# Swapping side chains on a minibinder for a URO-D domain protein

The target is a bacterial uroporphyrinogen decarboxylase (URO-D) domain-containing protein: MSPKDFDEFVMSYEPKLIDKVHSYGYLTIVHSRGKVNDFLEKFRDMGTDGLNVLEPPPMGDVILADAKKKIGKDICLIGNIEYSDLSACPNEEIEQKVKNCIKDAGENGGFILSPCSFCYEIPIPKKTSDNCITMIESCRKYGQYPLKF

The starting binder has 73 residues: QRDRPRGLFIIEIDPDADSEDIEEMYEEMLEAFDNGLSPEELAEVAERIQQRMRERRGRSDAGDVNVYRVVVP

The predicted pose of the binder on its target:
Amino acid sequence: MSPKDFDEFVMSYEPKLIDKVHSYGYLTIVHSRGKVNDFLEKFRDMGTDGLNVLEPPPMGDVILADAKKKIGKDICLIGNIEYSDLSACPNEEIEQKVKNCIKDAGENGGFILSPCSFCYEIPIPKKTSDNCITMIESCRKYGQYPLKF
Amino acid sequence: QRDRPRGLFIIEIDPDADSEDIEEMYEEMLEAFDNGLSPEELAEVAERIQQRMRERRGRSDAGDVNVYRVVVP
Repeated sequence: MSPKDFDEFVMSYEPKLIDKVHSYGYLTIVHSRGKVNDFLEKFRDMGTDGLNVLEPPPMGDVILADAKKKIGKDICLIGNIEYSDLSACPNEEIEQKVKNCIKDAGENGGFILSPCSFCYEIPIPKKTSDNCITMIESCRKYGQYPLKF
Repeated sequence: QRDRPRGLFIIEIDPDADSEDIEEMYEEMLEAFDNGLSPEELAEVAERIQQRMRERRGRSDAGDVNVYRVVVP
């Protein structure tokens, strides 16, 4: 979607919808996959409370540290561990990726560590399951304030 | 826990979705809010929109394309 199409088909409606949601006393999370780096400031301007997926290269184009600098003061960032990494990487790579996410986006709060997607395979593969546990344990290890990097 | 919001509205934006489908989704949800629907009724509207969009997108990405989701406490 081009920036012009985003403005015409998303920004023309989304701020109004978010205002309606807020009037009911609800918060919003916008969930958007793919290459969204060019729209980060538009997500801030629409007024959402949270932004999920923040997909990193190569599937997306978001660099989490840059997103934190651009919009992290205004929006809770939620992400950005790829499911493909959970299914394919050794546990210690997952640990390092979680540590890096917290280093990049965790300062002053406003960050929720999360995978970019969830698995629909049943049963969940053992490697993916082990890496999910590793992700959670790593988040507890490195996500204690004050952060130590 | 008296200062919590009443709930959470998850808005799914697929940048590759058909622009006419995107507009239809926004217009239908905004109309539901303008009609003063309850949170439960809004959840029902969101589910109907989600199901319709899943059926239109077909088989390749079936499952988890959600247009709108209302979390009711």

The site combines the target's L27–S32 strand with a neighboring, largely helical stretch running up to Y24. The binder's first strand pairs with that strand, and its first helix lies along the target's F9, Y13 and L17. All structures and binding effects here come from computation, not experiment. Swaps are always on the binder.

Design 1. F9→H and V72→A change a strand residue that touches the target's V21 and a loop residue that grazes target Y26. Adding them should make binding weaker. No reliable placement emerges. Histidine may be too polar beside valine, though the two swaps can't be separated.

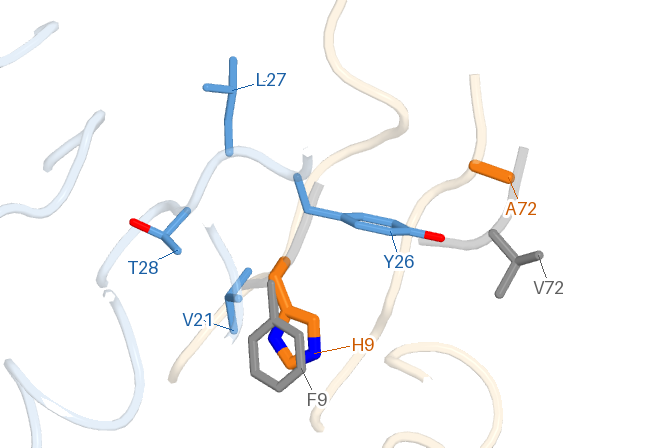
F9→H and V72→A near target V21, Y26, L27 and T28, with old side chains gray, new ones orange and target residues blue. Only one of the repeated predictions is pictured each time, with dashes for its possible hydrogen bonds; the text counts only contacts that most of the models share.

Design 2. F9→T comes with I13→A, whose isoleucine rests against target V10 and V30. Owing to this pair, the modelled complex weakens. Its arrangement is uncertain, but shrinking both side chains plausibly leaves hydrophobic space unfilled.

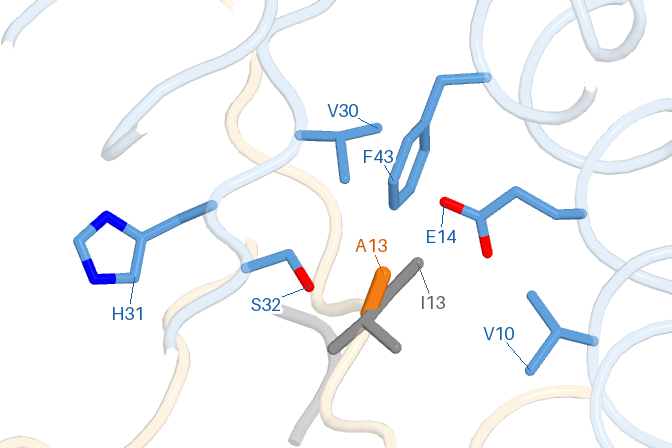
I13→A near target V10, V30, H31 and S32.

Design 3. V71→Y replaces a second-strand valine that only brushes target Y26. This variant is predicted to bind no differently from the running best, still the starting binder. Tyrosine stays just as peripheral, and the swap is dropped.

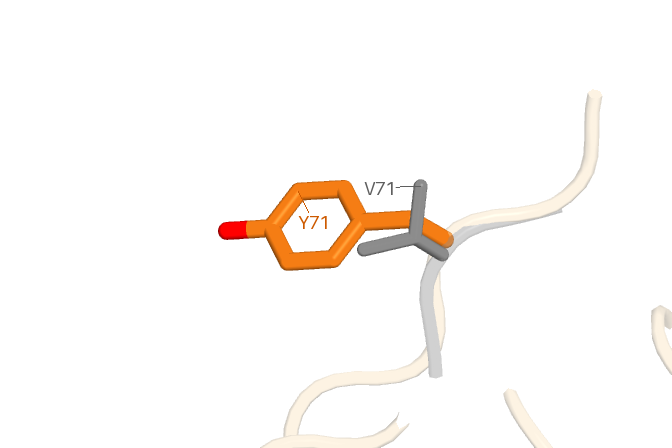
V71→Y, with no target residue near enough to draw.

Design 4. R6→M and F9→L remove an arginine that leans on target Y26 and the ring beside target V21. Adding them should make binding weaker. The model finds no convincing fit. Staying hydrophobic at position 9 may not be enough, although losing arginine could also matter.

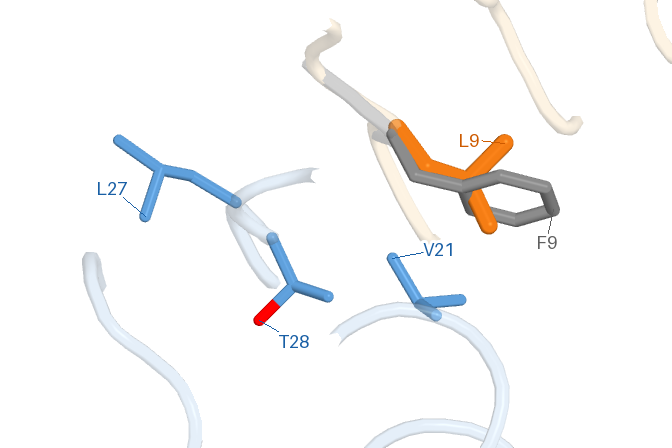
F9→L near target V21, L27 and T28.

Design 5. S19→K lengthens a first-helix serine that touches the target's F9. Owing to this swap, the predicted complex strengthens. Lysine keeps that contact and reaches target D5, probably suiting both neighbors: its hydrocarbon stem can lie on the ring while its positive tip approaches the acid. This becomes the running best.

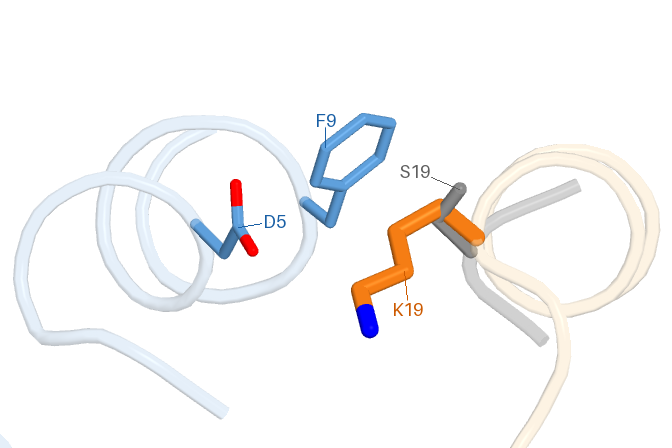
S19→K with target D5 and F9.

Design 6. P5→E, Y26→N and Y68→V arrive together. The proline touches target L27, and both tyrosines touch target L17. Binder Y26 also covers the target's V10 and Y13 and hydrogen-bonds to its E14. The variant is a weaker predicted binder than the running best. Its position is unresolved, but losing two aromatic rings and a proline likely strips away useful nonpolar surface.

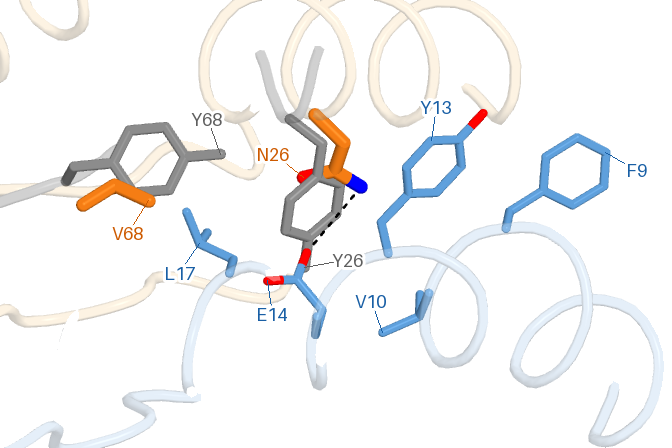
Y26→N and Y68→V near target V10, Y13, E14 and L17.

Design 7. E12→H and I22→M change residues lying against target H31 and F9, respectively. Adding them should make binding tighter. Histidine stays on H31, while methionine reaches target M1. Binder I11 gains target I18, and binder I13 trades target V10 for E14 and M46, though some helix contacts fade. The strand may be seated better, but neither swap can claim the credit alone. Both are kept.

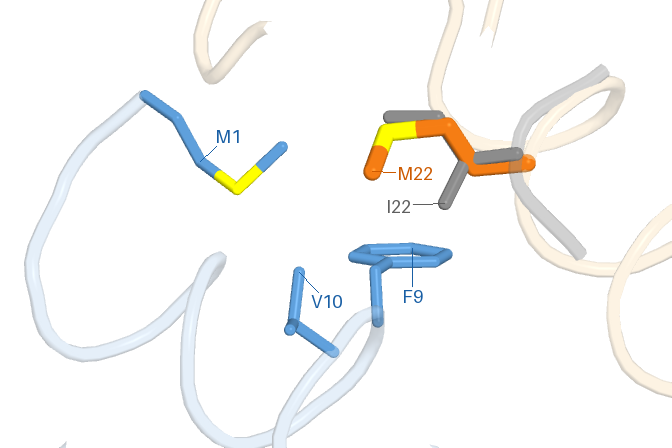
I22→M with target M1, F9 and V10.

Design 8. G7→L joins F9→L. The glycine's backbone hydrogen-bonds to target L27, and the phenylalanine sits by target V21. Owing to these swaps, the computed complex weakens sharply. No dependable binding mode remains. A side chain at position 7 might crowd the paired strands, compounding the loss of the ring.

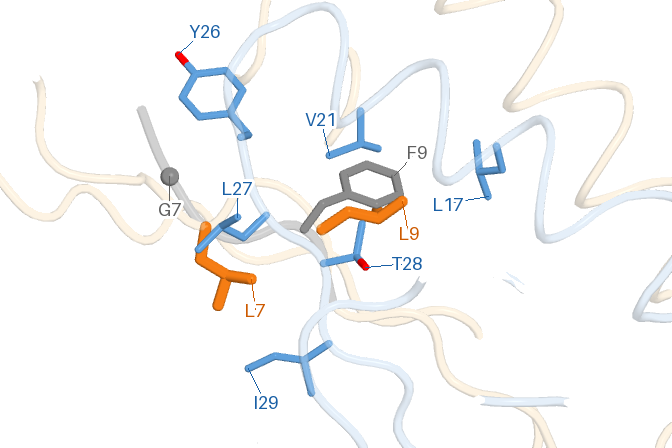
G7→L and F9→L near target L17, V21, Y26 and L27.

Design 9. L8→I alters a contact with target L27 and I29, and F33→Q removes a ring touching target L17, K20, V21 and Y24. This variant is expected to bind more strongly than the running best. Isoleucine retains I29. Glutamine stays against K20 and hydrogen-bonds to target Y13 and the backbone of K16, while binder F9 picks up L17. Those polar groups may suit an amide, and β-branched isoleucine generally favors strands. Both swaps carry forward, their shares unknown.

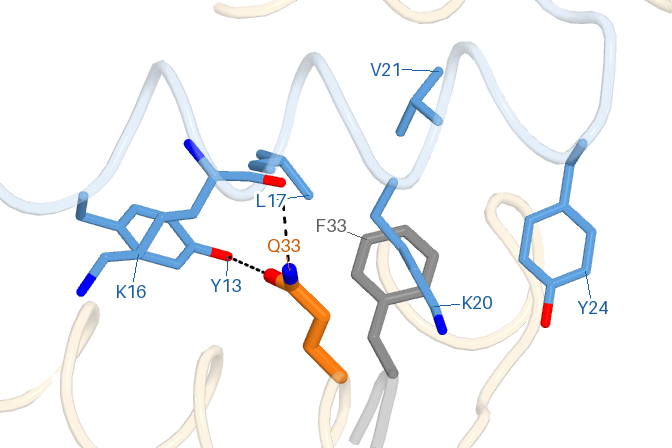
F33→Q with target Y13, K16, L17 and K20.

Design 10. The swaps are Y26→F, G63→D and N66→A. Binder Y26 lies among target F9, V10, Y13 and E14, hydrogen-bonding to E14 and the F9 backbone. N66 also bonds to target E14, and G63 has no lasting partner. Adding all three should make binding tighter. Phenylalanine keeps the ring against target F9, Y13 and E14, alanine only skims E14, and aspartate finds no regular contact. Elsewhere, binder P15 meets target F6, and binder R6 bonds to target Y26. The lost hydrogen bonds seem dispensable, but the contacts don't single out a cause for the gain. This is the new running best.

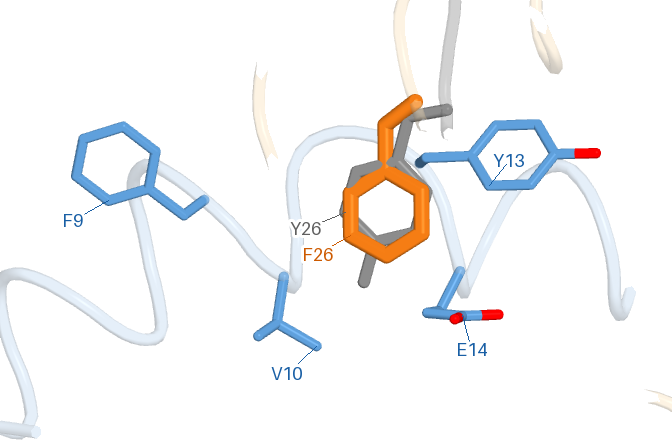
Y26→F with target F9, V10, Y13 and E14.

Design 11. G7→L is combined with A17→P and L30→M. Glycine pairs with target L27, alanine has no consistent partner, and leucine touches target Y13 and K16. Owing to these swaps, the predicted complex weakens greatly. The binder can't be placed with confidence. Crowding at position 7 is again a suspect, though proline could also distort its loop.

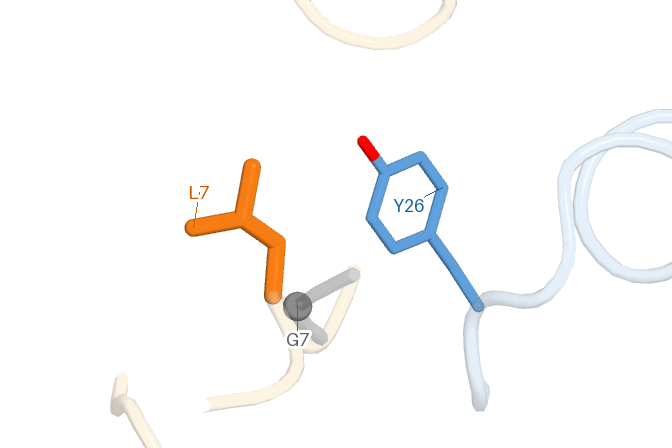
G7→L near target Y26.

Design 12. L37→K changes a loop residue whose backbone hydrogen-bonds to target K20. The variant is about level with the running best in predicted binding. Lysine makes only glancing contact with target K20 and Y24, suggesting that this edge contributes little. It isn't kept.

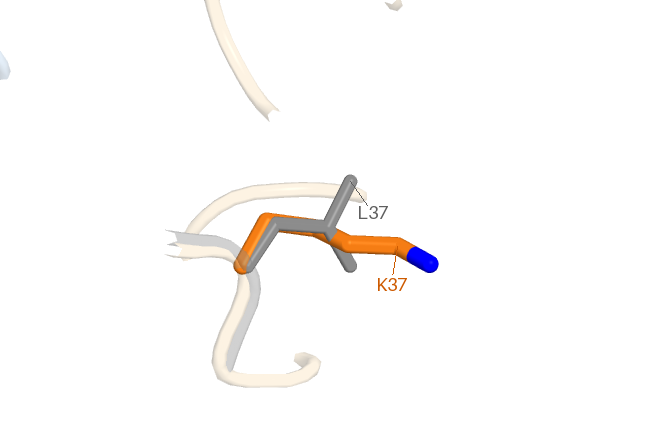
L37→K, with no target residue within drawing range.

Design 13. F9→L is paired with E23→K. The binder's F9 now touches target L17 and V21, while E23 rests on the target's own F9. Adding these swaps should make binding much weaker. Leucine preserves the backbone bonds and the V21 contact but loses L17, and lysine stays on target F9. Leucine may be too small to span the hydrophobic patch, although the charge reversal could contribute.

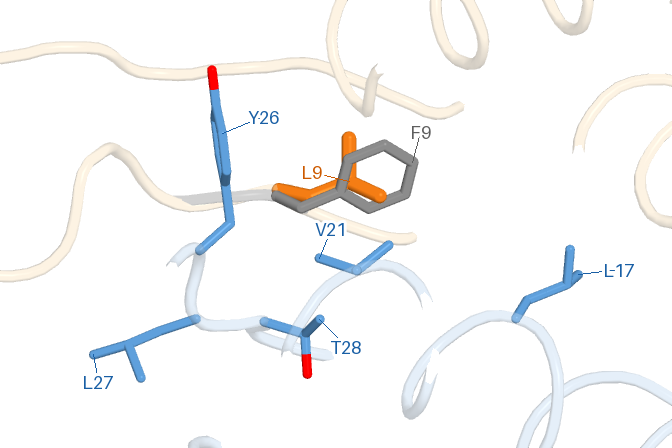
F9→L with target L17, V21 and L27.

Design 14. E23→K returns with L30→M, at positions facing target F9 and target Y13 and K16, respectively. With these swaps, the modelled complex holds about as before. Lysine keeps F9, and methionine keeps only Y13. Since K23 is tolerated here, F9→L is the likelier cause of the drop in design 13. The running best is unchanged.

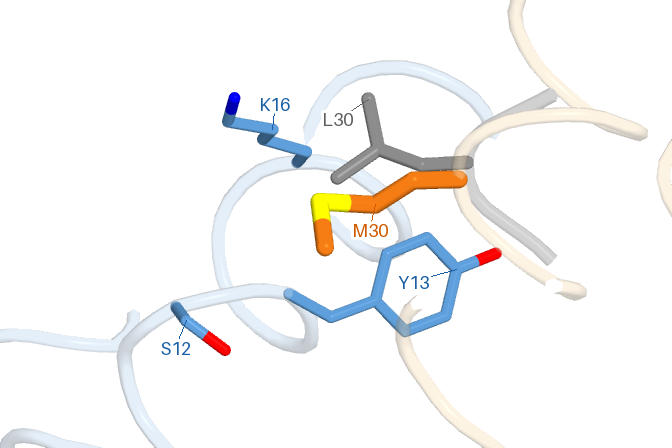
L30→M with target S12, Y13 and K16.

Design 15. I11→Y, Q33→T and Y68→V replace the isoleucine against target I18 and V30, the glutamine bonded to target Y13 and K16, and the tyrosine on target E14 and L17. This variant is a far weaker predicted binder than the running best. Y11 keeps its backbone bonds but trades its hydrophobic partners for E14. T33 touches only K20, and V68 loses regular contact. Tyrosine may be too bulky at 11 and the other replacements too short, but the blame can't be divided.

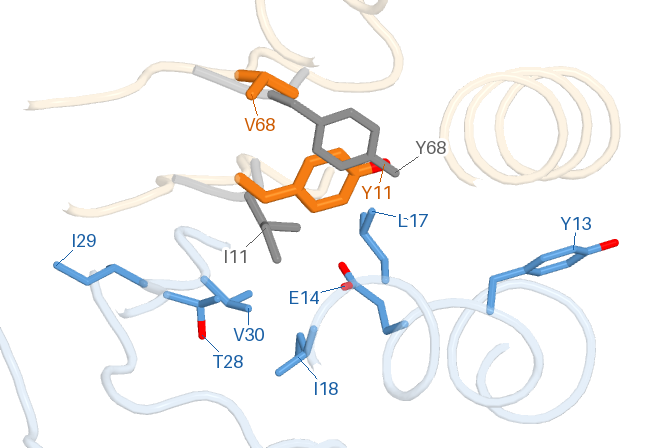
I11→Y and Y68→V with target E14, L17, I18 and V30.

Design 16. L30→M alone replaces the leucine against target Y13 and K16. Adding it should leave binding about the same. Methionine touches both residues, so it seems a fair substitute, though it isn't adopted. That points to G7→L or A17→P as the trouble in design 11.

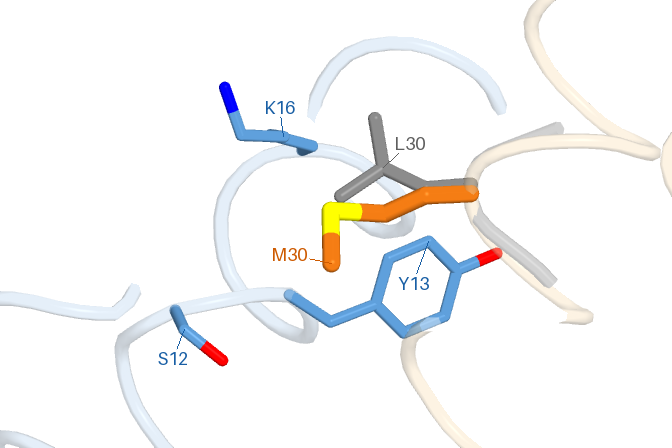
L30→M alongside target S12, Y13 and K16.

The overall best is design 10, which carries L8→I, E12→H, S19→K, I22→M, Y26→F, F33→Q, G63→D and N66→A. It is predicted to bind far better than the start, with a confidently modelled interface: QRDRPRGIFIIHIDPDADKEDMEEMFEEMLEAQDNGLSPEELAEVAERIQQRMRERRGRSDADDVAVYRVVVP

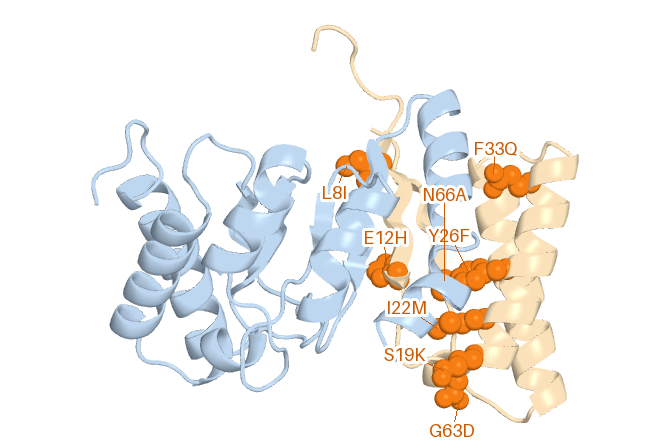
The final complex, with the target pale blue, the binder pale orange and side chains that differ from the start as orange spheres.

What does this target want? The predictions favor a binder strand whose backbone pairs with target L27, I29 and H31. Along it, they favor glycine at 7, phenylalanine at 9 against target L17 and V21, and isoleucines at 11 and 13 to meet target I18, V30, V10 and M46.

On the helix, they favor lysine at 19, which forms a salt bridge with target D5 in the final model, flexible methionine at 22, an aromatic ring at 26 and glutamine at 33. Tyrosine at 68 adds contact with target E14 and L17. Only lysine 19 shows its benefit in isolation, and positions 30, 37 and 71 tolerate the swaps tried.

The changes to avoid, all judged in combinations, are replacing binder F9, adding bulk at 7 or 11, and shrinking the side chains at 13, 26 or 68.